Engineer: How does a small helical binder cover exposed aromatic and aliphatic side chains while accommodating the polar groups among them? That is the problem at this site on a MarR family DNA-binding transcriptional regulator.

The target is: MNETTVIGSTFEISQRILLMLNTLSDMQLDEHQIAAIDFISIYAADFNILDENLHGYGNYRFSEYPARKTLISNALKQLILCRYVTLAANSSGFTYAITDSGKAFIHKIHNNYAKEYAIAVKAVIGQFEGADFKDMYQEIIRIINLSTKEMTLNE

The starting minibinder is: MTLRERFEKDLEKVKKTDSEDLVTGLLPAGIRYYFYLQDADEEDKKIIKKYLKELEKAIEKYLS

Modelled complex:
């Protein structure tokens, strides 16, 4: 499945958030951590975490990273509206968790993409202790800068 | 009810969506059909993509 499924981007992002929060149900994650984990998980081979990118190797795969954060934020709001996700306020801001209703929904879904994405999410958390956003962001920016340079040289 | 009839029934719901309560139903339906898309053969993928397009349009109307 590639990153740019034309019409299902809201549904795709919501799917991945539910899979992530179900996989990491013992963690408190803010929206920045969620966006970073998702990005690294779908391109885990570029980060030397797994052998293959779940979303492939298209030349422009990283160019939309800033807009992805907005998509994550909007998907979280909609998932809260349909009661699959709830938020908690704490000293560092808002964190998000899957509800029992969201777990029941996602547990009925069994496909290969869901399995592979959950594997990728676990591998990312294994690489980035405590889901530290600063460490993840620094790696994301490093990889984006390398990919942008490669695209410019090859075009 | 056949799978085709079920898809057509869901499409009619999308065309009639006029309220925020229906939006809370449309997102779960879209997520479910997106899961089906990932495992579908090429013929079913075409049908499911059509449904996802209509669901996304309906949600966008409420947000605009």
């Amino acid at each position: 499945m590639n990153e740019t499924t034309v019409i299902g981007s809201t549904f795709e992002i919501s799917q991945r958030i539910l899979l992530m929060l179900n996989t990491l149900s013992d963690m408190q994650l803010d929206e920045h951590q969620i966006a970073a984990i998702d990005f690294i998980s779908i391109y885990a081979a570029d980060f030397n975490i797994l052998d293959e990118n779940l979303h492939g190797y298209g030349n422009y795969r990283f160019s939309e990273y800033p807009a992805r954060k907005t998509l994550i934020s909007n998907a979280l709001k909609q998932l809260i509206l349909c009661r699959y996700v709830t938020l908690a306020a704490n000293s560092s801001g808002f964190t998000y968790a899957i509800t029992d209703s969201g777990k029941a929904f996602i547990h009925k879904i069994h496909n290969n993409y869901a399995k592979e994405y959950a594997i990728a999410v676990k591998a990312v958390i294994g690489q980035f202790e405590g889901a530290d956003f600063k460490d993840m962001y620094q790696e994301i920016i490093r990889i984006i800068n390398l990919s942008t340079k490669e695209m410019t040289l090859n075009e | 009810m056949t799978l085709r009839e079920r898809f057509e029934k869901d499409l009619e719901k999308v065309k009639k969506t006029d309220s925020e309560d229906l939006v809370t139903g449309l997102l779960p339906a879209g997520i479910r059909y997106y899961f089906y898309l990932q495992d579908a053969d090429e013929e079913d993928k075409k049908i499911i993509k059509k449904y996802l397009k209509e669901l996304e349009k309906a949600i966008e109307k409420y947000l605009s």

Analyst: Binder helix 2 runs past target Cys82, Phe11 and Phe105 toward Gln15 and Asn111, while helix 3 also meets target Phe11. All structures and outcomes here are computed predictions about the interface, not measurements.

Engineer: Take the binder swaps G30Y and E56V. Gly30 grazes target Phe11, and Glu56 brushes the target from Ile7 to Phe11.

Analyst: Together they give a large predicted loss, with no reliable bound structure. Tyrosine may not fit where glycine sits, though either swap could be responsible.

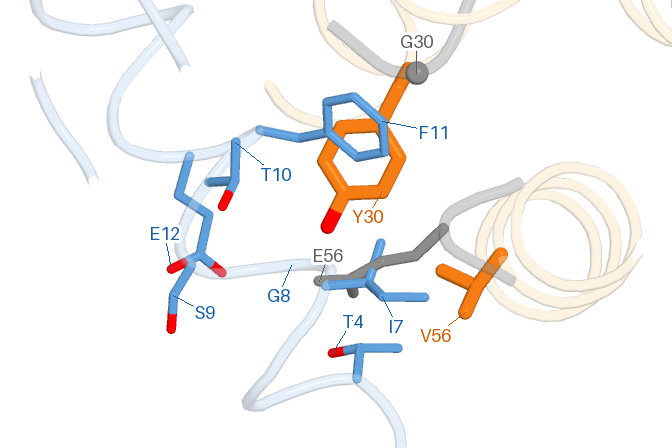
E56V and G30Y near target Ile7, Thr10 and Phe11, with old side chains gray, new ones orange and target residues blue. Throughout, dashed lines are the polar contacts of just the one model drawn; the discussion ignores those that don't recur across predictions.

Engineer: What about R32L with D39K? Arg32 rests against target Phe105, and Asp39 against target Asn111.

Analyst: This mutant is far less likely to bind, by the model, and its placement is uncertain. Removing one charge and reversing another could disturb the polar edge of helix 2.

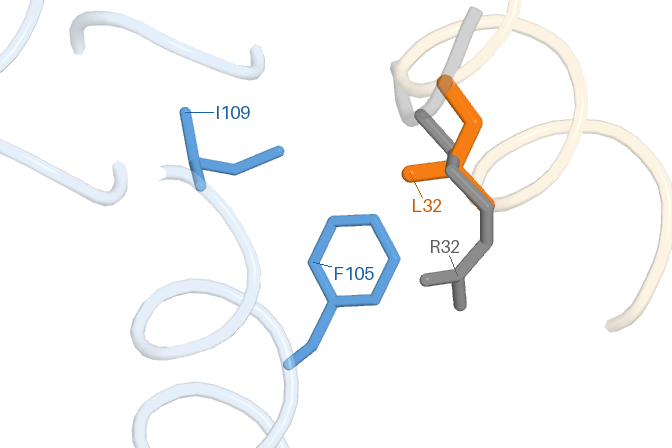
R32L beside target Phe105 and Ile109.

Engineer: And P28A with F35D? Pro28 touches target Cys82 and Tyr84, while Phe35 lies against target Gln15, Leu19, Ile106 and Ile109.

Analyst: Computed binding goes down, and no dependable pose emerges. A carboxylate among those hydrophobic groups may be costly, as may losing the proline ring.

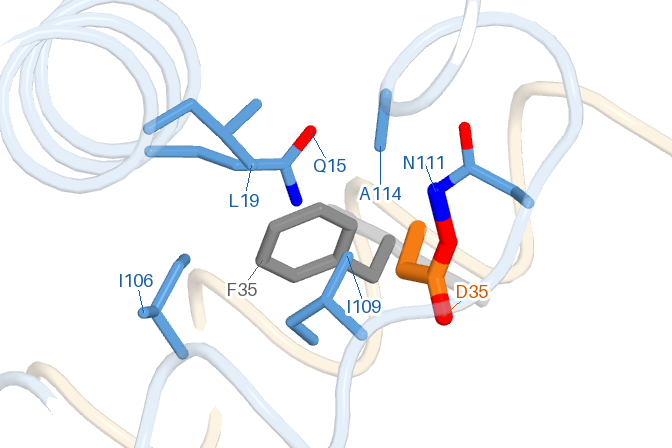
F35D among target Gln15, Leu19, Ile106 and Ile109.

Engineer: Suppose P28Y comes with D39L, changing the residues facing target Cys82, Tyr84 and Asn111.

Analyst: That is predicted to be strongly deleterious. The model cannot place the binder confidently, so I can only suggest that tyrosine crowds the proline's spot or leucine suits the target's amide poorly.

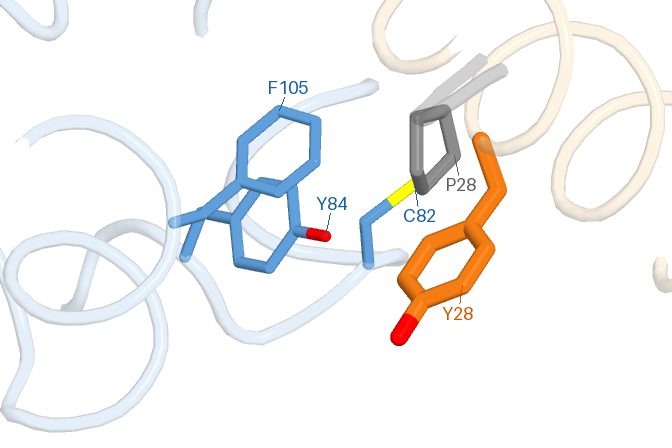
P28Y near target Cys82, Tyr84 and Phe105.

Engineer: How do I31Y and L52W fare? Ile31 sits against target Ser14, Gln15 and Phe105, and Leu52 against target Phe11.

Analyst: Computed binding falls sharply, leaving no trustworthy complex. Both swaps add bulky rings where aliphatic side chains already meet the target, so overpacking is plausible.

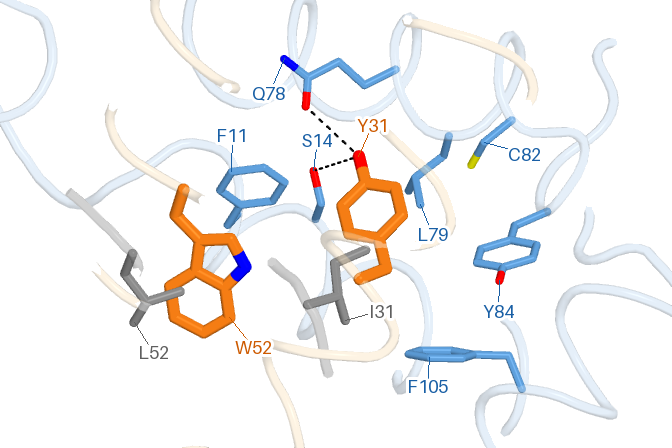
I31Y and L52W around target Phe11, Ser14 and Phe105.

Engineer: Then consider I31V, at that same spot, with Q38M. Gln38 hydrogen-bonds to target Gln15 and Asn111 and leans on target Tyr113.

Analyst: The pair is a predicted loss, without a settled pose. Valine offers less packing surface and methionine lacks the hydrogen-bonding amide, but their effects cannot be separated.

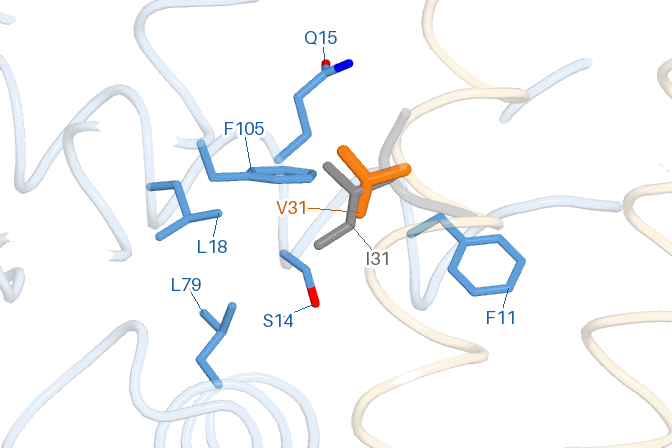
I31V near target Ser14, Gln15 and Phe105.

Engineer: What of G30P with D39E, at the glycine beside target Phe11 and the aspartate beside target Asn111?

Analyst: By the model, binding becomes much less likely, and the arrangement is unresolved. Proline could distort helix 2 here, although the longer acid is not cleared.

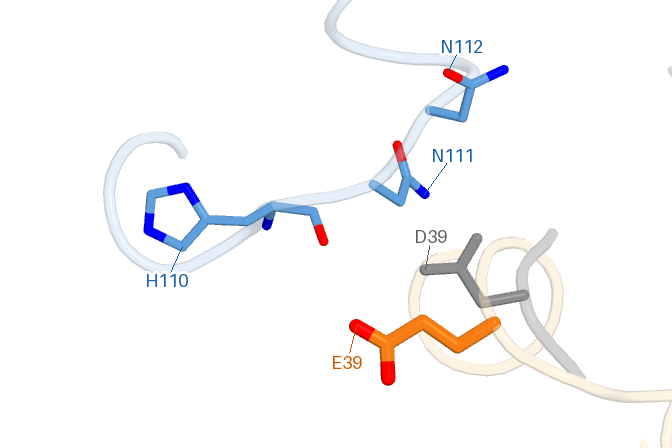
D39E laid onto the starting design's pose, near target His110, Asn111 and Asn112.

Engineer: P28E and L52Y change the proline on target Cys82 and Tyr84 and the leucine on target Phe11. What happens?

Analyst: A large predicted loss follows, with no credible docking. Charge on a mostly nonpolar patch and extra bulk beside target Phe11 are both possible causes.

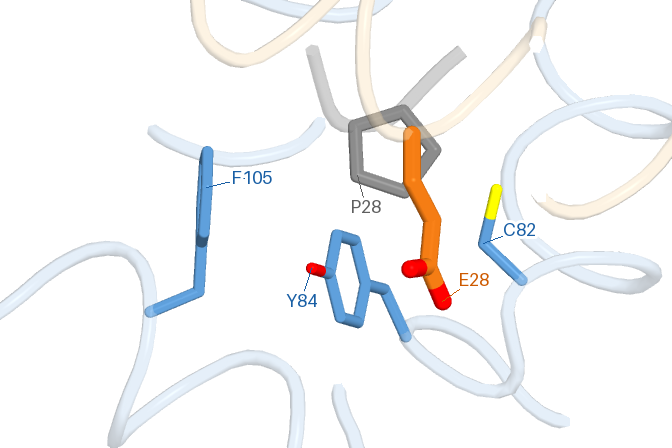
P28E facing target Cys82, Tyr84 and Phe105.

Engineer: How about F35W alone, replacing the ring that meets target Gln15, Leu19, Ile106 and Ile109?

Analyst: It is predicted to be neutral, so the starting design remains the current lead. Trp35 hydrogen-bonds to target Gln15 and contacts target Phe105 and Ile109. Binder Gln38, however, loses its bond to target Gln15 and its contact with target Tyr113, so the changes may cancel.

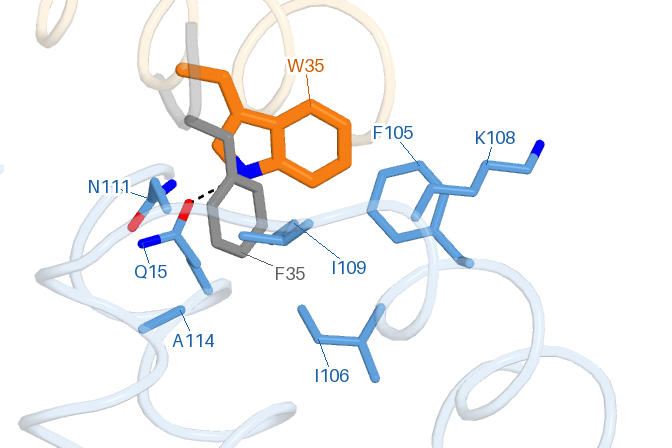
F35W among target Gln15, Phe105 and Ile109.

Engineer: Now pair F35S, at that position, with Y34F. Tyr34 touches target Gly8, Glu12 and Gln15, and hydrogen-bonds to that glutamate.

Analyst: This is a predicted gain, and the mutant becomes the current lead. Phe34 contacts target Val6, Glu12 and Gln15, while Ser35 keeps only target Ile109. Binder Gln38 loses its hydrogen bonds, and binder Lys53 leaves target Ile7. These contacts do not explain the gain, and neither swap can take sole credit.

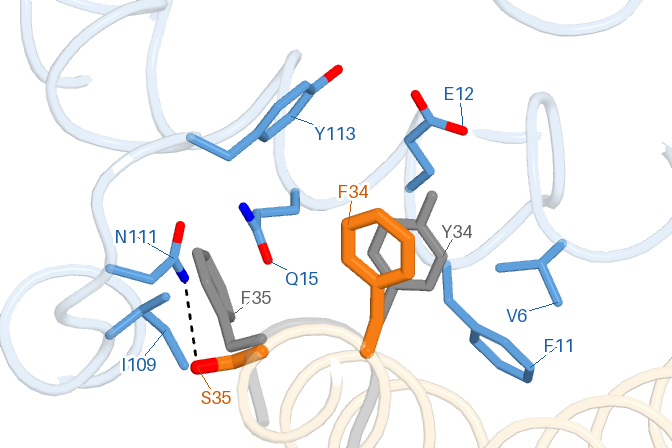
Y34F and F35S near target Val6, Glu12, Gln15 and Ile109.

Engineer: On that lead, what do L27H and P28L do? Leu27 nestles among target Phe11, Gln78, Leu79 and Cys82, and Pro28 now touches target Tyr84 and Phe105.

Analyst: They are predicted to be highly deleterious, and the pose is uncertain. Histidine may be too polar for the leucine's surroundings, or the proline may be hard to replace.

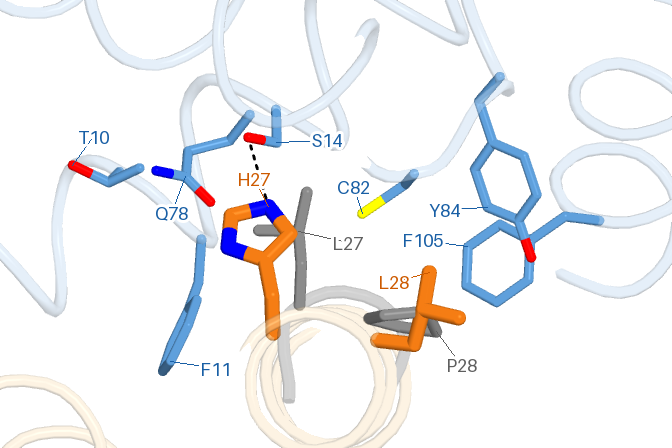
L27H and P28L near target Phe11, Gln78, Cys82 and Tyr84.

Engineer: What about G25V with L37Y? Neither old residue touches the target consistently.

Analyst: Computed binding goes up, and both swaps join the current lead. The new side chains make no steady target contact either. Still, binder Gln38 regains its hydrogen bonds to target Gln15 and Asn111, and binder Lys53 returns to target Ile7, though binder Ile31 loses a contact with target Phe11. I infer an indirect effect on how helix 2 sits.

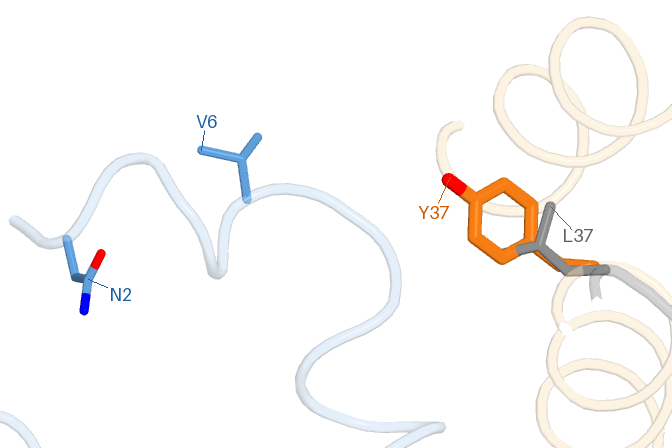
L37Y with target Asn2 and Val6.

Engineer: Take P28L with E56K. Pro28 meets target Tyr84 and Phe105, and Glu56 now hydrogen-bonds to target Thr10.

Analyst: The predicted loss is large. Leu28 keeps the proline's partners, and Lys56 bonds to the backbone of target Val6 instead. Binder Leu27 pulls away from target Leu79 and Cys82, which suggests that this end of helix 2 is seated less well.

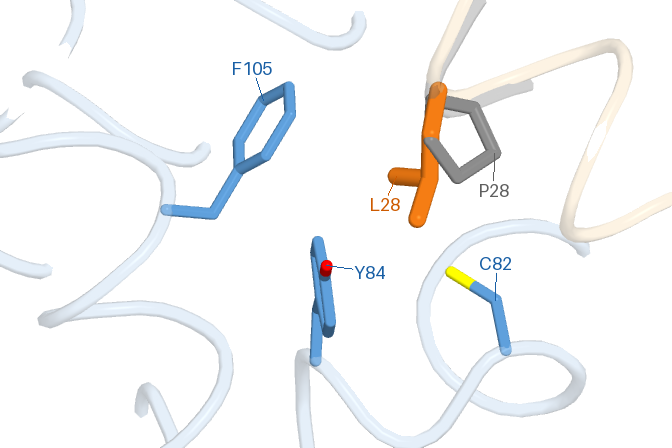
P28L beside target Cys82, Tyr84 and Phe105.

Engineer: And L55A by itself, shortening a leucine that rests on target Phe11?

Analyst: The mutant is less likely to bind, by the model. Ala55 still reaches target Phe11, but binder Gln38 loses its hydrogen bonds and binder Lys53 leaves target Ile7. Despite new contacts elsewhere, leucine's fuller shape probably supports the interface better.

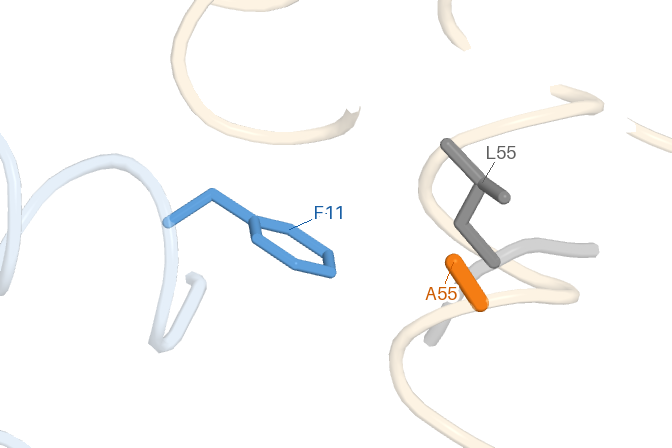
L55A next to target Phe11.

Engineer: What does G30I do alone, where the glycine only skims target Phe11?

Analyst: Computed binding drops steeply, and no convincing complex forms. This isolates position 30 and agrees with the tyrosine and proline mutants. There seems to be little room for a side chain.

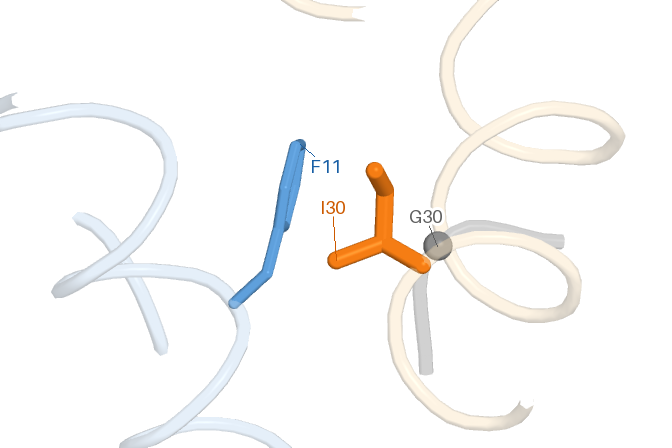
G30I next to target Phe11.

Engineer: And E56F alone, replacing the glutamate that hydrogen-bonds to target Thr10?

Analyst: It is predicted to be beneficial and enters the current lead. Phe56 lies against target Val6. Binder Thr24 and Pro28 pick up target Cys82, and binder Lys53 meets target Glu3, while binder Val23 leaves target Leu81. A broad nonpolar ring may suit this edge better than a charge. Valine and lysine here came with other swaps, so their own effects are unknown.

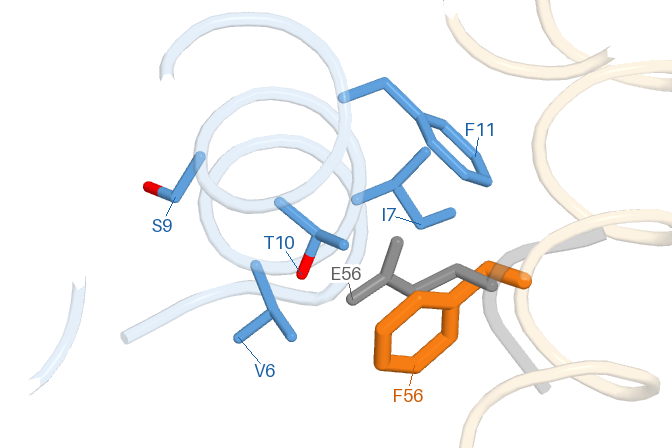
E56F near target Val6, Ile7 and Thr10.

Engineer: Consider P28I with L55Y. Pro28 now touches target Cys82, Tyr84 and Phe105, and Leu55 touches target Phe11.

Analyst: Binding is far less likely, by the model, with no secure pose. Isoleucine may not mimic the compact proline ring, and position 55 may need a medium-sized side chain, given the loss with alanine.

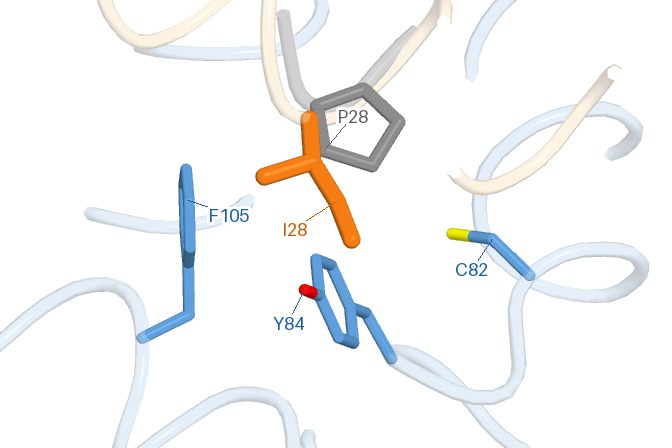
P28I against target Cys82, Tyr84 and Phe105.

Engineer: How about L27N with L52I? Both leucines contact target Phe11, and Leu27 also meets target Gln78, Leu79 and Cys82.

Analyst: That brings a heavy predicted loss and no reliable placement. Asparagine, like histidine, puts polar atoms in a largely hydrophobic spot, although isoleucine's different branching could also matter.

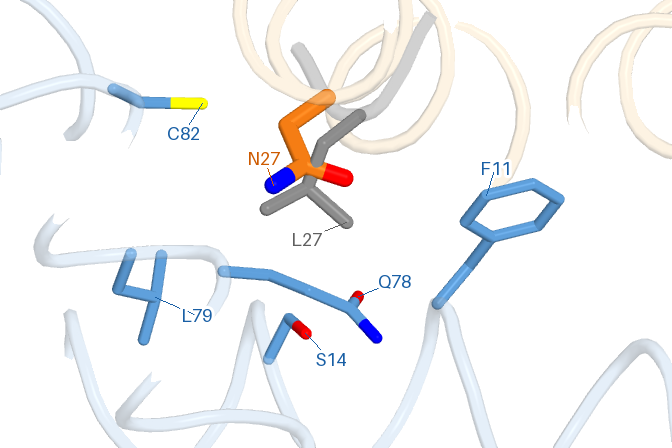
L27N laid onto the lead's pose, among target Phe11, Gln78, Leu79 and Cys82.

Engineer: What about F34Y with S35L? Phe34 now contacts target Gly8 and Glu12, and Ser35 contacts target Ile109.

Analyst: Computed binding goes far down. Tyr34 adds target Phe11 without recovering its hydrogen bond to target Glu12. Leu35 adds target Gln15 and bonds through its backbone to target Asn111. Meanwhile, binder Thr24 leaves target Cys82, binder Arg32 leaves target Phe105, and binder Gln38 loses its bond to target Gln15. The local additions may shift helix 2 unfavorably.

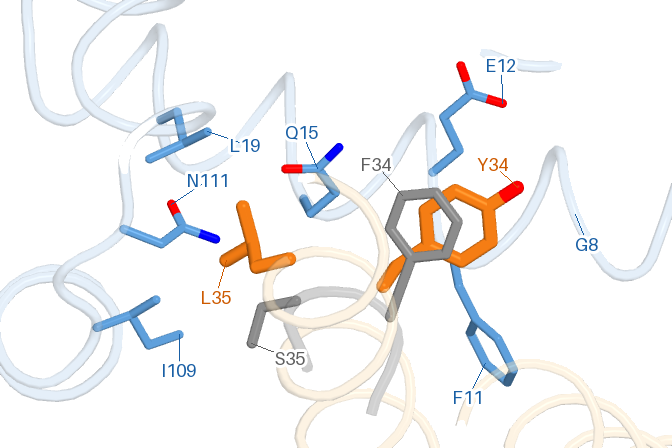
S35L and F34Y near target Phe11, Glu12, Gln15 and Asn111.

Engineer: Which design comes out best overall?

Analyst: The one carrying G25V, Y34F, F35S, L37Y and E56F. It has a confidently modelled interface and a large predicted gain over the start.

Its sequence is: MTLRERFEKDLEKVKKTDSEDLVTVLLPAGIRYFSYYQDADEEDKKIIKKYLKELFKAIEKYLS

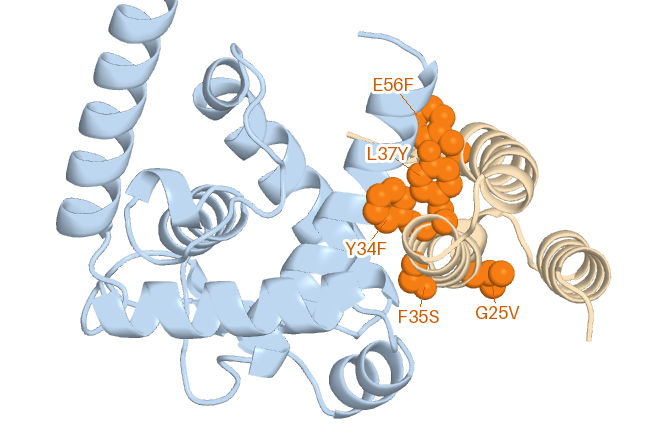
The final complex, with the target pale blue, the binder pale orange and side chains that differ from the start as orange spheres.

Engineer: So what does this target want from a binder?

Analyst: The predictions favor aliphatic side chains around target Phe11, from binder Leu27, Leu52, Leu55 and Ile59, with glycine at binder position 30. They keep binder Pro28 against target Cys82, Tyr84 and Phe105, and binder Ile31 against target Ser14, Gln15 and Phe105. Toward the polar end, they retain the amide of binder Gln38 for target Gln15 and Asn111, with binder Asp39 alongside. They also favor an aromatic ring at binder position 56, on target Val6, and two binder pairs: Phe34 with Ser35, and Val25 with Tyr37 outside the steady contacts.

The clearest things to avoid are bulk at binder position 30 and trimming Leu55. The predictions also disfavor polar groups at 27, large rings at 31, 52 or 55, and replacing Pro28 or Asp39, though those warnings rest on paired swaps.